# Side-chain replacements in a nanobody against 6-carboxy-5,6,7,8-tetrahydropterin synthase

The nanobody covered a largely helical surface of this Limosilactobacillus enzyme, where hydrophobic side chains lay among polar and charged ones, with loops alongside. All structures and outcomes described here came from a structural model and remain untested predictions.

Target sequence: MENELYKLSFFVNASHMVNINGKLSSKHPHTFEIVCYIKSKGFVAFEEMENNINQILNQLNNHYLNELDAFKEKNPTLENISRLLFKVIGINLESIRCNLVRIEVSESPVRSFVIDNQK

Starting nanobody: QVQLVESGGGSVQAGGSLRLSCAASGNLFSWNFLGWFRQGPGKEREGVASIYFNNGKIYYTDSVKGRFTISQDNAKNTIYLQMNSLKPEDTAMYFCAGVGLSIYGGRLIALDVYWGRGTQVTVSS

A model of the two together, with the target as the first chain:
Amino acid sequence: MENELYKLSFFVNASHMVNINGKLSSKHPHTFEIVCYIKSKGFVAFEEMENNINQILNQLNNHYLNELDAFKEKNPTLENISRLLFKVIGINLESIRCNLVRIEVSESPVRSFVIDNQK
Amino acid sequence: QVQLVESGGGSVQAGGSLRLSCAASGNLFSWNFLGWFRQGPGKEREGVASIYFNNGKIYYTDSVKGRFTISQDNAKNTIYLQMNSLKPEDTAMYFCAGVGLSIYGGRLIALDVYWGRGTQVTVSS
Repeated sequence: MENELYKLSFFVNASHMVNINGKLSSKHPHTFEIVCYIKSKGFVAFEEMENNINQILNQLNNHYLNELDAFKEKNPTLENISRLLFKVIGINLESIRCNLVRIEVSESPVRSFVIDNQK
Repeated sequence: QVQLVESGGGSVQAGGSLRLSCAASGNLFSWNFLGWFRQGPGKEREGVASIYFNNGKIYYTDSVKGRFTISQDNAKNTIYLQMNSLKPEDTAMYFCAGVGLSIYGGRLIALDVYWGRGTQVTVSS
């Protein structure tokens, strides 16, 4: 059988500031696009996967990302946001027999970070 | 800080029952979910049963529906897995895991994954 994946897209509104050399940027509100590529070990309805992922993403919606512990010592860069989401969404999907194979997180239509781990 | 501790594993004959417990200790979190995962010999880890705390929904993998029941004790930050009509194919290391939230002063300050060490369940034919 060919390698088959579900692709689901989500949007999250959040803000962040980046501290570079003691200079804080202005607070940057973004609409992030999160694209999840998912392998299931049997039939799992789209709505079930969507609800599962939204349970995580709703925690971030309208949140100031700098307040998270994950970002006290690290800037909430696109890369670091992506790493957090890959870990957390990954286990949340595993609880319903799904594996998160790849995540793409975009802060704009042309700026994205991708994590791909087909294990 | 936060620890998940499983108990209740052991050996039983096919058709028997076991009850697993998972107690969360440390600073109190709000959980997105807590659940049971298992990994049998030579197999990939799979989700077995989970509780989603925001809406109370419960998920079971198909192979355990009707035989396993997940429950919680809200006062003790503990979930249970009652396993009835056990089969040899249920033999696995069973792990408690979940996505935790750390809240201070009404603010979400952490979002992370926590795993227990696992407890072995062995079902002989």

Numbering runs sequentially along each chain, without an antibody numbering scheme. Every replacement was in the binder, and each variant was made from the running best and compared with it.

## Arg107Lys + Leu108Lys

In the starting design's CDR3, Arg107 formed a salt bridge with target Glu67, while Leu108 lay against target Gln59 and Leu68 and hydrogen-bonded through its backbone to target His63. Computed binding fell sharply. Lys107 found no lasting partner and Lys108 only grazed Glu67, suggesting that positive charge alone could not replace the original bridge and hydrophobic contact.

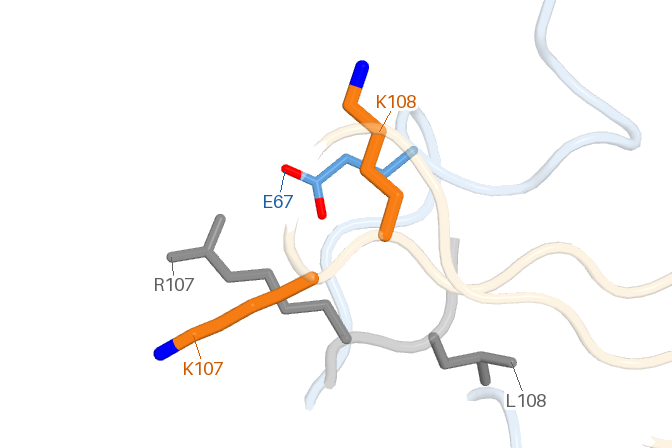
Arg107Lys + Leu108Lys near target Glu67, with the old binder overlaid on the new pose, old side chains gray, new ones orange and target residues blue. Dashes in these pictures mark polar contacts in a single prediction; the discussion ignores those that don't recur across predictions.

## Ser50Leu + Leu108His

Ser50, in CDR2, only brushed target Ser95, whereas Leu108 rested on target Gln59 and Leu68. The pair was expected to hurt badly. The model could not place this variant reliably, so crowding at 50 and added polarity at 108 remained only possible causes.

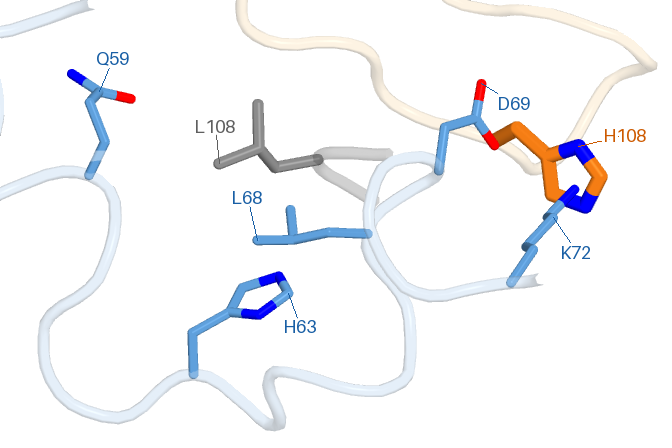
Leu108His overlaid on the earlier pose, with target Gln59, His63, Leu68 and Asp69.

## Ser50Phe + Asn55Leu

Both positions were in CDR2, where Ser50 skimmed target Ser95 and Asn55 had no regular partner. Computed binding went down. Phe50 reached Ser95 and Leu55 met target Gln55, but binder Phe33 and Phe37 lost Ser95, and Arg107 lost its salt bridge. The new contacts may have come at the expense of more useful ones.

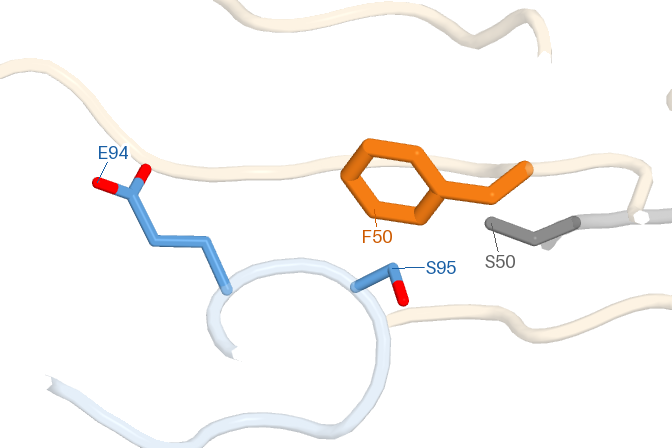
Ser50Phe beside target Glu94 and Ser95.

## Ser50Asp + Tyr59Glu

Ser50 sat at the edge of target Ser95, and Tyr59, also in CDR2, contacted target Ser95 and Ile96 and hydrogen-bonded to target Arg97. A large drop in computed binding followed. No dependable pose emerged. Placing acids near target Glu48 and Glu94, while removing an aromatic ring, was plausibly unfavorable.

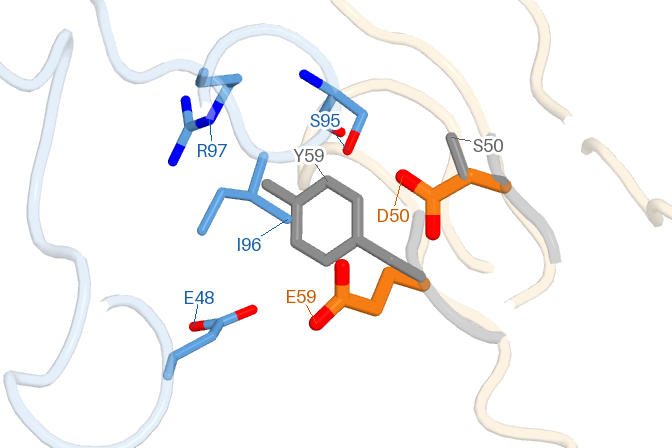
Ser50Asp + Tyr59Glu overlaid on the earlier pose, with target Glu48, Ser95, Ile96 and Arg97.

## Ser50Met + Leu108Met

Methionine replaced both Ser50, lightly touching target Ser95, and Leu108, which contacted target Gln59, His63 and Leu68. This was expected to hurt. Met50 settled against Ser95, Met108 shifted to target Glu67, Leu68 and Asp69, and binder Ile109 gained contacts along that loop. These gains did not explain the decline, though leaving Gln59 and His63 may have mattered.

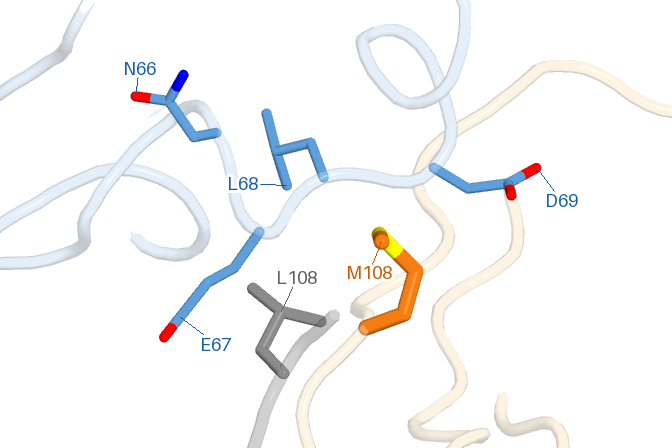
Leu108Met with target Glu67, Leu68 and Asp69, the old binder overlaid on the new pose.

## Tyr52Asp + Asp112Thr

Tyr52 in CDR2 hydrogen-bonded to target Asn52 and Ser95 and leaned on target Gln55. Asp112 in CDR3 formed a salt bridge with target Lys87. Computed binding went down steeply, and the variant's placement was uncertain. Aspartate probably lacked the tyrosine's reach, and neutral threonine could not supply the charge pairing.

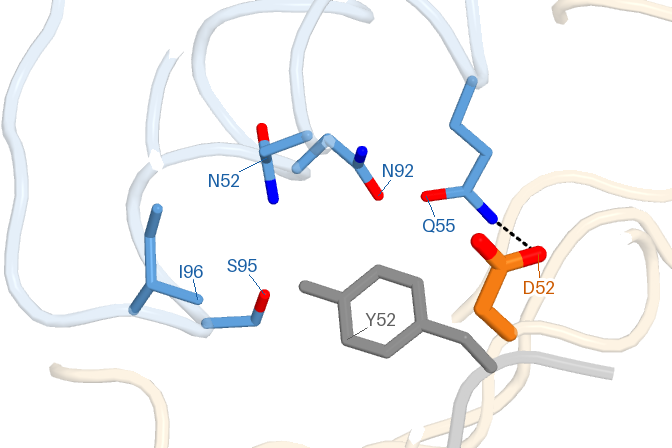
Tyr52Asp with target Asn52, Gln55, Asn92 and Ser95.

## Val99Ile + Ala110Asp

Within CDR3, Val99 rested on target Val88 and Ala110 on target Asp69. Computed binding went up, and this variant became the running best. Ile99 kept Val88 and extended to target Ile91 and Asn92, while Asp110 only skimmed target Leu68 and Asp69. Binder Tyr52 gained hydrogen bonds to Asn92, and binder Leu108 reached target Leu60. Isoleucine's extra carbon plausibly filled the hydrophobic surface better, although neither replacement was tested alone.

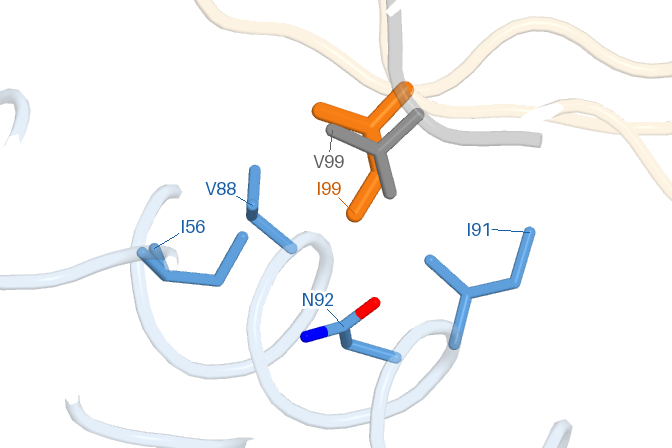
Val99Ile among target Ile56, Val88, Ile91 and Asn92.

## Ser50His + Leu111Arg

In the new running best, Ser50 still grazed target Ser95, and Leu111 in CDR3 lay on target Leu60 and Val88. The combination was expected to hurt severely. It yielded no trustworthy pose. A charged arginine would probably be hard to accommodate on that nonpolar patch, though the histidine may also have contributed.

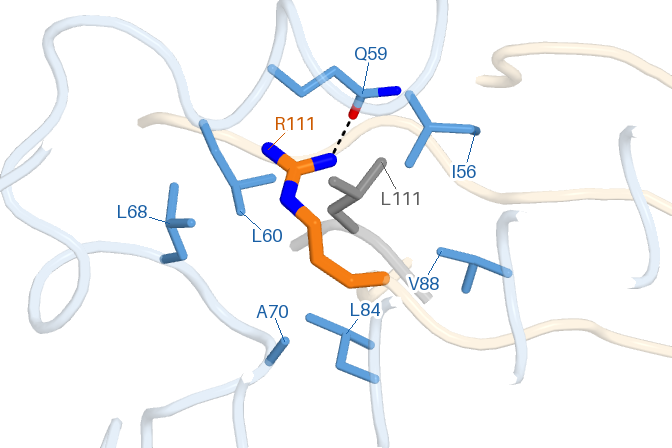
Leu111Arg with target Ile56, Leu60, Leu68 and Val88.

## Arg107Pro + Asp112Phe

Arg107 lay against target Glu67, and Asp112 paired with target Lys87. Computed binding dropped far below the running best. Pro107 held no contact, Phe112 lay on target Asp69 and Ala70, and binder Leu108 lost target Leu60, His63 and Leu68. Besides losing the salt bridge, CDR3 appeared to have shifted, perhaps because proline constrained its backbone.

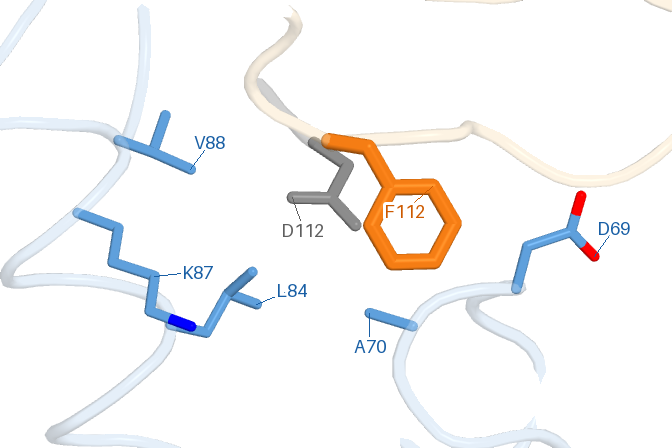
Asp112Phe with target Asp69, Ala70 and Lys87.

## Leu108Ile + Asp112Gln

Leu108 nestled among target Leu60, His63 and Leu68, while Asp112 bridged to target Lys87. Despite the modest chemical changes, the pair was expected to hurt greatly. Ile108 kept His63 and Leu68 but exchanged Leu60 for target Gln59, and Gln112 had no stable partner. Leucine's shape, aspartate's charge or both apparently mattered.

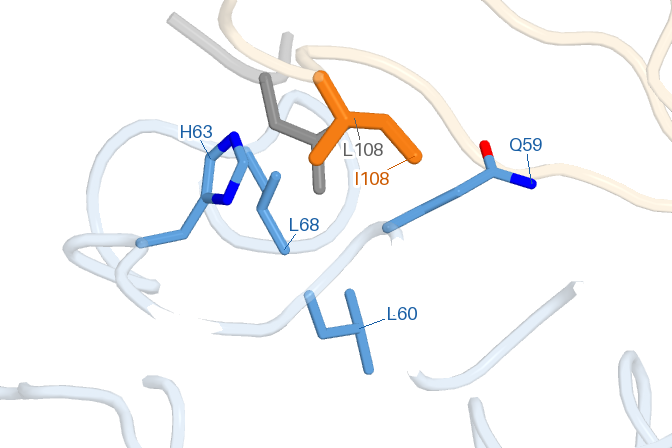
Leu108Ile among target Gln59, Leu60, His63 and Leu68.

## Tyr52Ala + Leu101Thr

Tyr52 now hydrogen-bonded to target Asn52, Asn92 and Ser95 and lay against target Gln55. Leu101 in CDR3 contacted target Gln59. Computed binding declined. Ala52 no longer engaged the target, whereas Thr101 kept Gln59 and added a hydrogen bond to it. That gain seemingly could not offset the loss of the tyrosine's network.

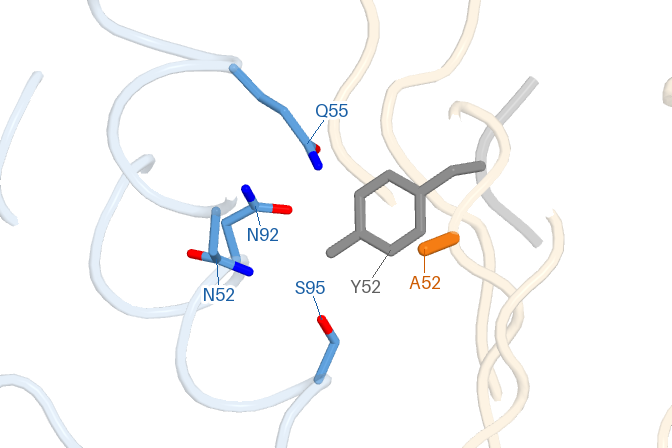
Tyr52Ala with target Asn52, Gln55, Asn92 and Ser95.

## Tyr52Leu + Ile103Val

Tyr52 carried the same hydrogen-bond network, while Ile103 in CDR3 made only glancing contact with target Gln59. These replacements were expected to hurt. Leu52 just brushed target Gln55, and Val103 had no lasting contact. Hydrophobic bulk was probably a poor substitute for a ring and hydroxyl on this polar patch.

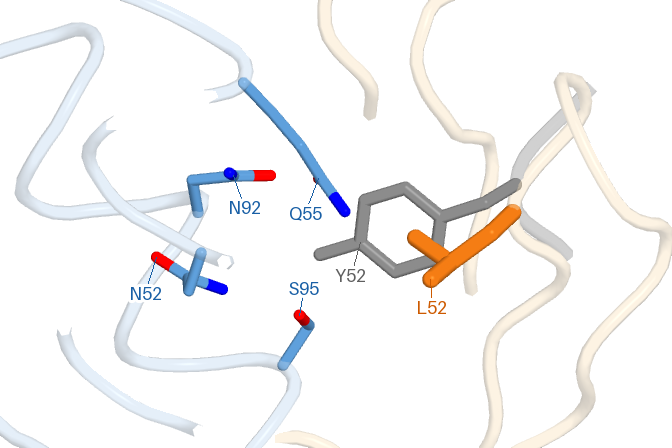
Tyr52Leu facing target Asn52, Gln55, Asn92 and Ser95.

## Ala97Glu + Leu111Val

Ala97, at the base of CDR3, lightly touched target Ile91, and Leu111 covered target Leu60 and Val88. The loss of computed binding was large. With no reliable pose, the cause stayed open: glutamate may have brought charge too close to Ile91, or valine may have been too short for its patch.

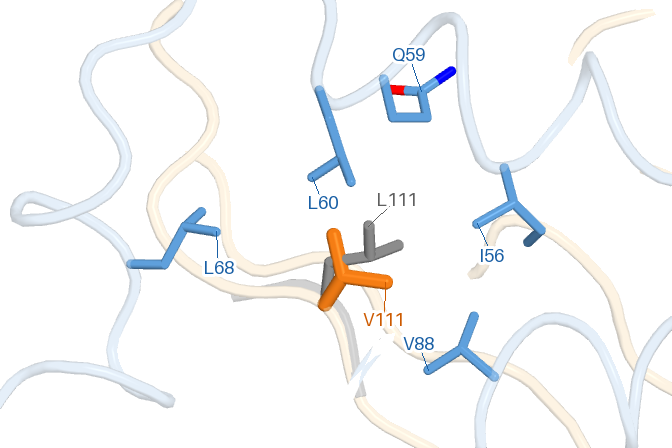
Leu111Val with target Ile56, Leu60, Leu68 and Val88.

## Ser50Ile + Tyr59Phe

Ser50 was marginally in contact with target Ser95, and Tyr59 rested on target Ile96. Computed binding went down heavily, and the model settled on no convincing arrangement. Phenylalanine kept the ring but lacked the hydroxyl available for polar partners. Every Ser50 replacement had accompanied a decline, hinting that serine suited this position, though none was tested alone.

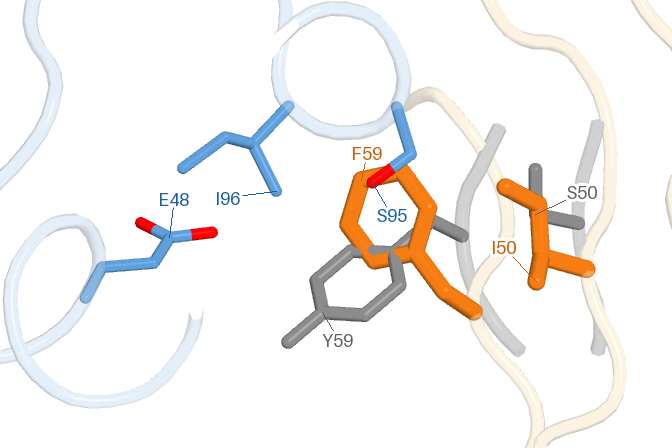
Ser50Ile + Tyr59Phe near target Glu48, Ser95 and Ile96.

## Asn32Ile + Lys57Arg

Asn32 in CDR1 skimmed target Gln55, Ile56 and Asn92, and Lys57 in CDR2 had no consistent partner. The pair was expected to help, and both replacements joined the running best. Ile32 remained in light contact and also brushed target Gln59, while Arg57 stayed unengaged. A nonpolar side chain might have suited the vicinity of Ile56, but the contacts did not clearly explain the gain.

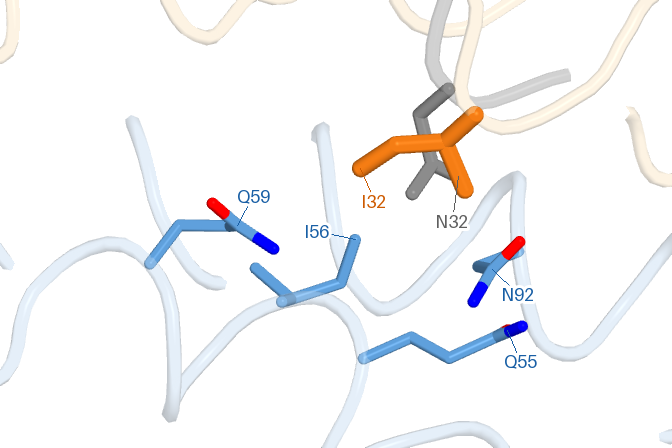
Asn32Ile near target Gln55, Ile56, Gln59 and Asn92.

## Leu108Asp + Ile109Val

Leu108 contacted target Leu60, His63 and Leu68, and Ile109 made a backbone-to-backbone hydrogen bond with target Asp69. Computed binding suffered a steep fall. Asp108 formed a salt bridge with target Lys72 but sat near the like charge of Asp69. Val109 kept its backbone bond and added one to target Glu67. The new polar bonds probably could not repay the lost leucine contacts and the repulsion.

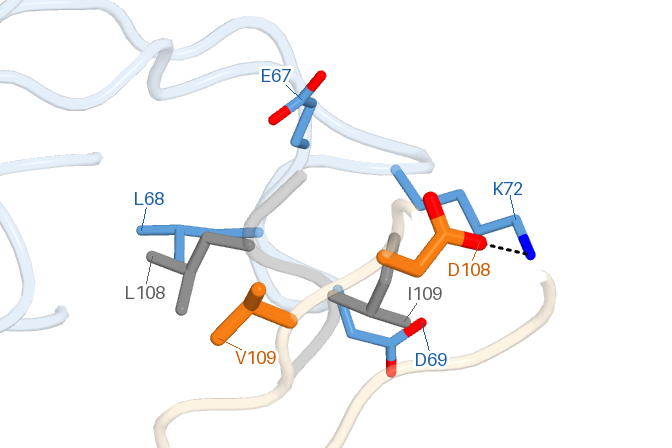
Leu108Asp + Ile109Val with target Glu67, Leu68, Asp69 and Lys72, the old binder overlaid on the new pose.

## Phe33Thr + Ile103Leu

Phe33 in CDR1 spread across target Ile91, Asn92 and Ser95, while Ile103 grazed target Gln59. This variant was expected to hurt. Thr33 only skimmed Asn92, and Leu103 lightly met target Leu68. Binder Phe37 also lost Ile91, and binder Tyr52 lost its hydrogen bonds to Asn92, suggesting that the Phe33 ring had helped position its neighbors.

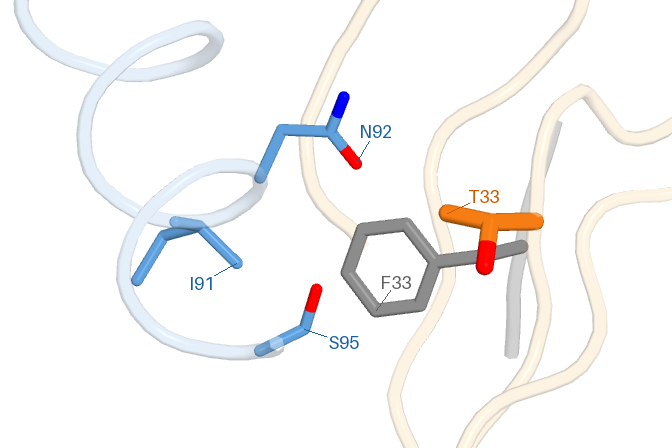
Phe33Thr beside target Ile91, Asn92 and Ser95.

## The resulting design

The overall best carried Asn32Ile + Lys57Arg + Val99Ile + Ala110Asp. Its computed binding was far above that of the starting nanobody, and its interface was modelled with confidence.

Final nanobody: QVQLVESGGGSVQAGGSLRLSCAASGNLFSWIFLGWFRQGPGKEREGVASIYFNNGRIYYTDSVKGRFTISQDNAKNTIYLQMNSLKPEDTAMYFCAGIGLSIYGGRLIDLDVYWGRGTQVTVSS

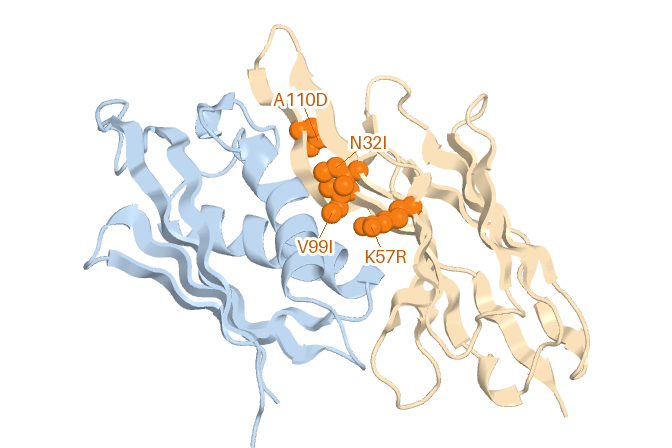
The whole final complex, with the target pale blue, the binder pale orange and side chains that differ from the start as orange spheres.

## What the predictions favored on this target

The predictions favored hydrophobic coverage of target Val88 and Ile91. Binder Ile99 and Val113 contacted both, and Phe33, with framework residues Phe37 and Trp115, added cover on Ile91. Nearby, leucines were preferred at binder positions 108 and 111: both met target Leu60, and Leu108 also reached target His63 and Leu68. Even variants with similar hydrophobic residues there fared worse.

The polar surroundings favored specific partners. Binder Tyr52 hydrogen-bonded to target Asn52, Asn92 and Ser95, and binder Tyr59 combined a hydrogen bond to target Glu48 with contact on target Ile96. Binder Asp112, Arg107 and framework Arg45 formed salt bridges with target Lys87, Glu67 and Glu94, respectively, while the backbone of binder Ile109 bonded to target Asp69. Binder Asp110 remained close to the like charge of Asp69, so its retention did not show that an acid was wanted there.

Because replacements always came in pairs, these preferences were inferences. They argued against enlarging binder Ser50, removing the aromatic rings at binder positions 33 and 52, neutralizing binder Asp112, or putting charge in place of the leucines at 108 and 111.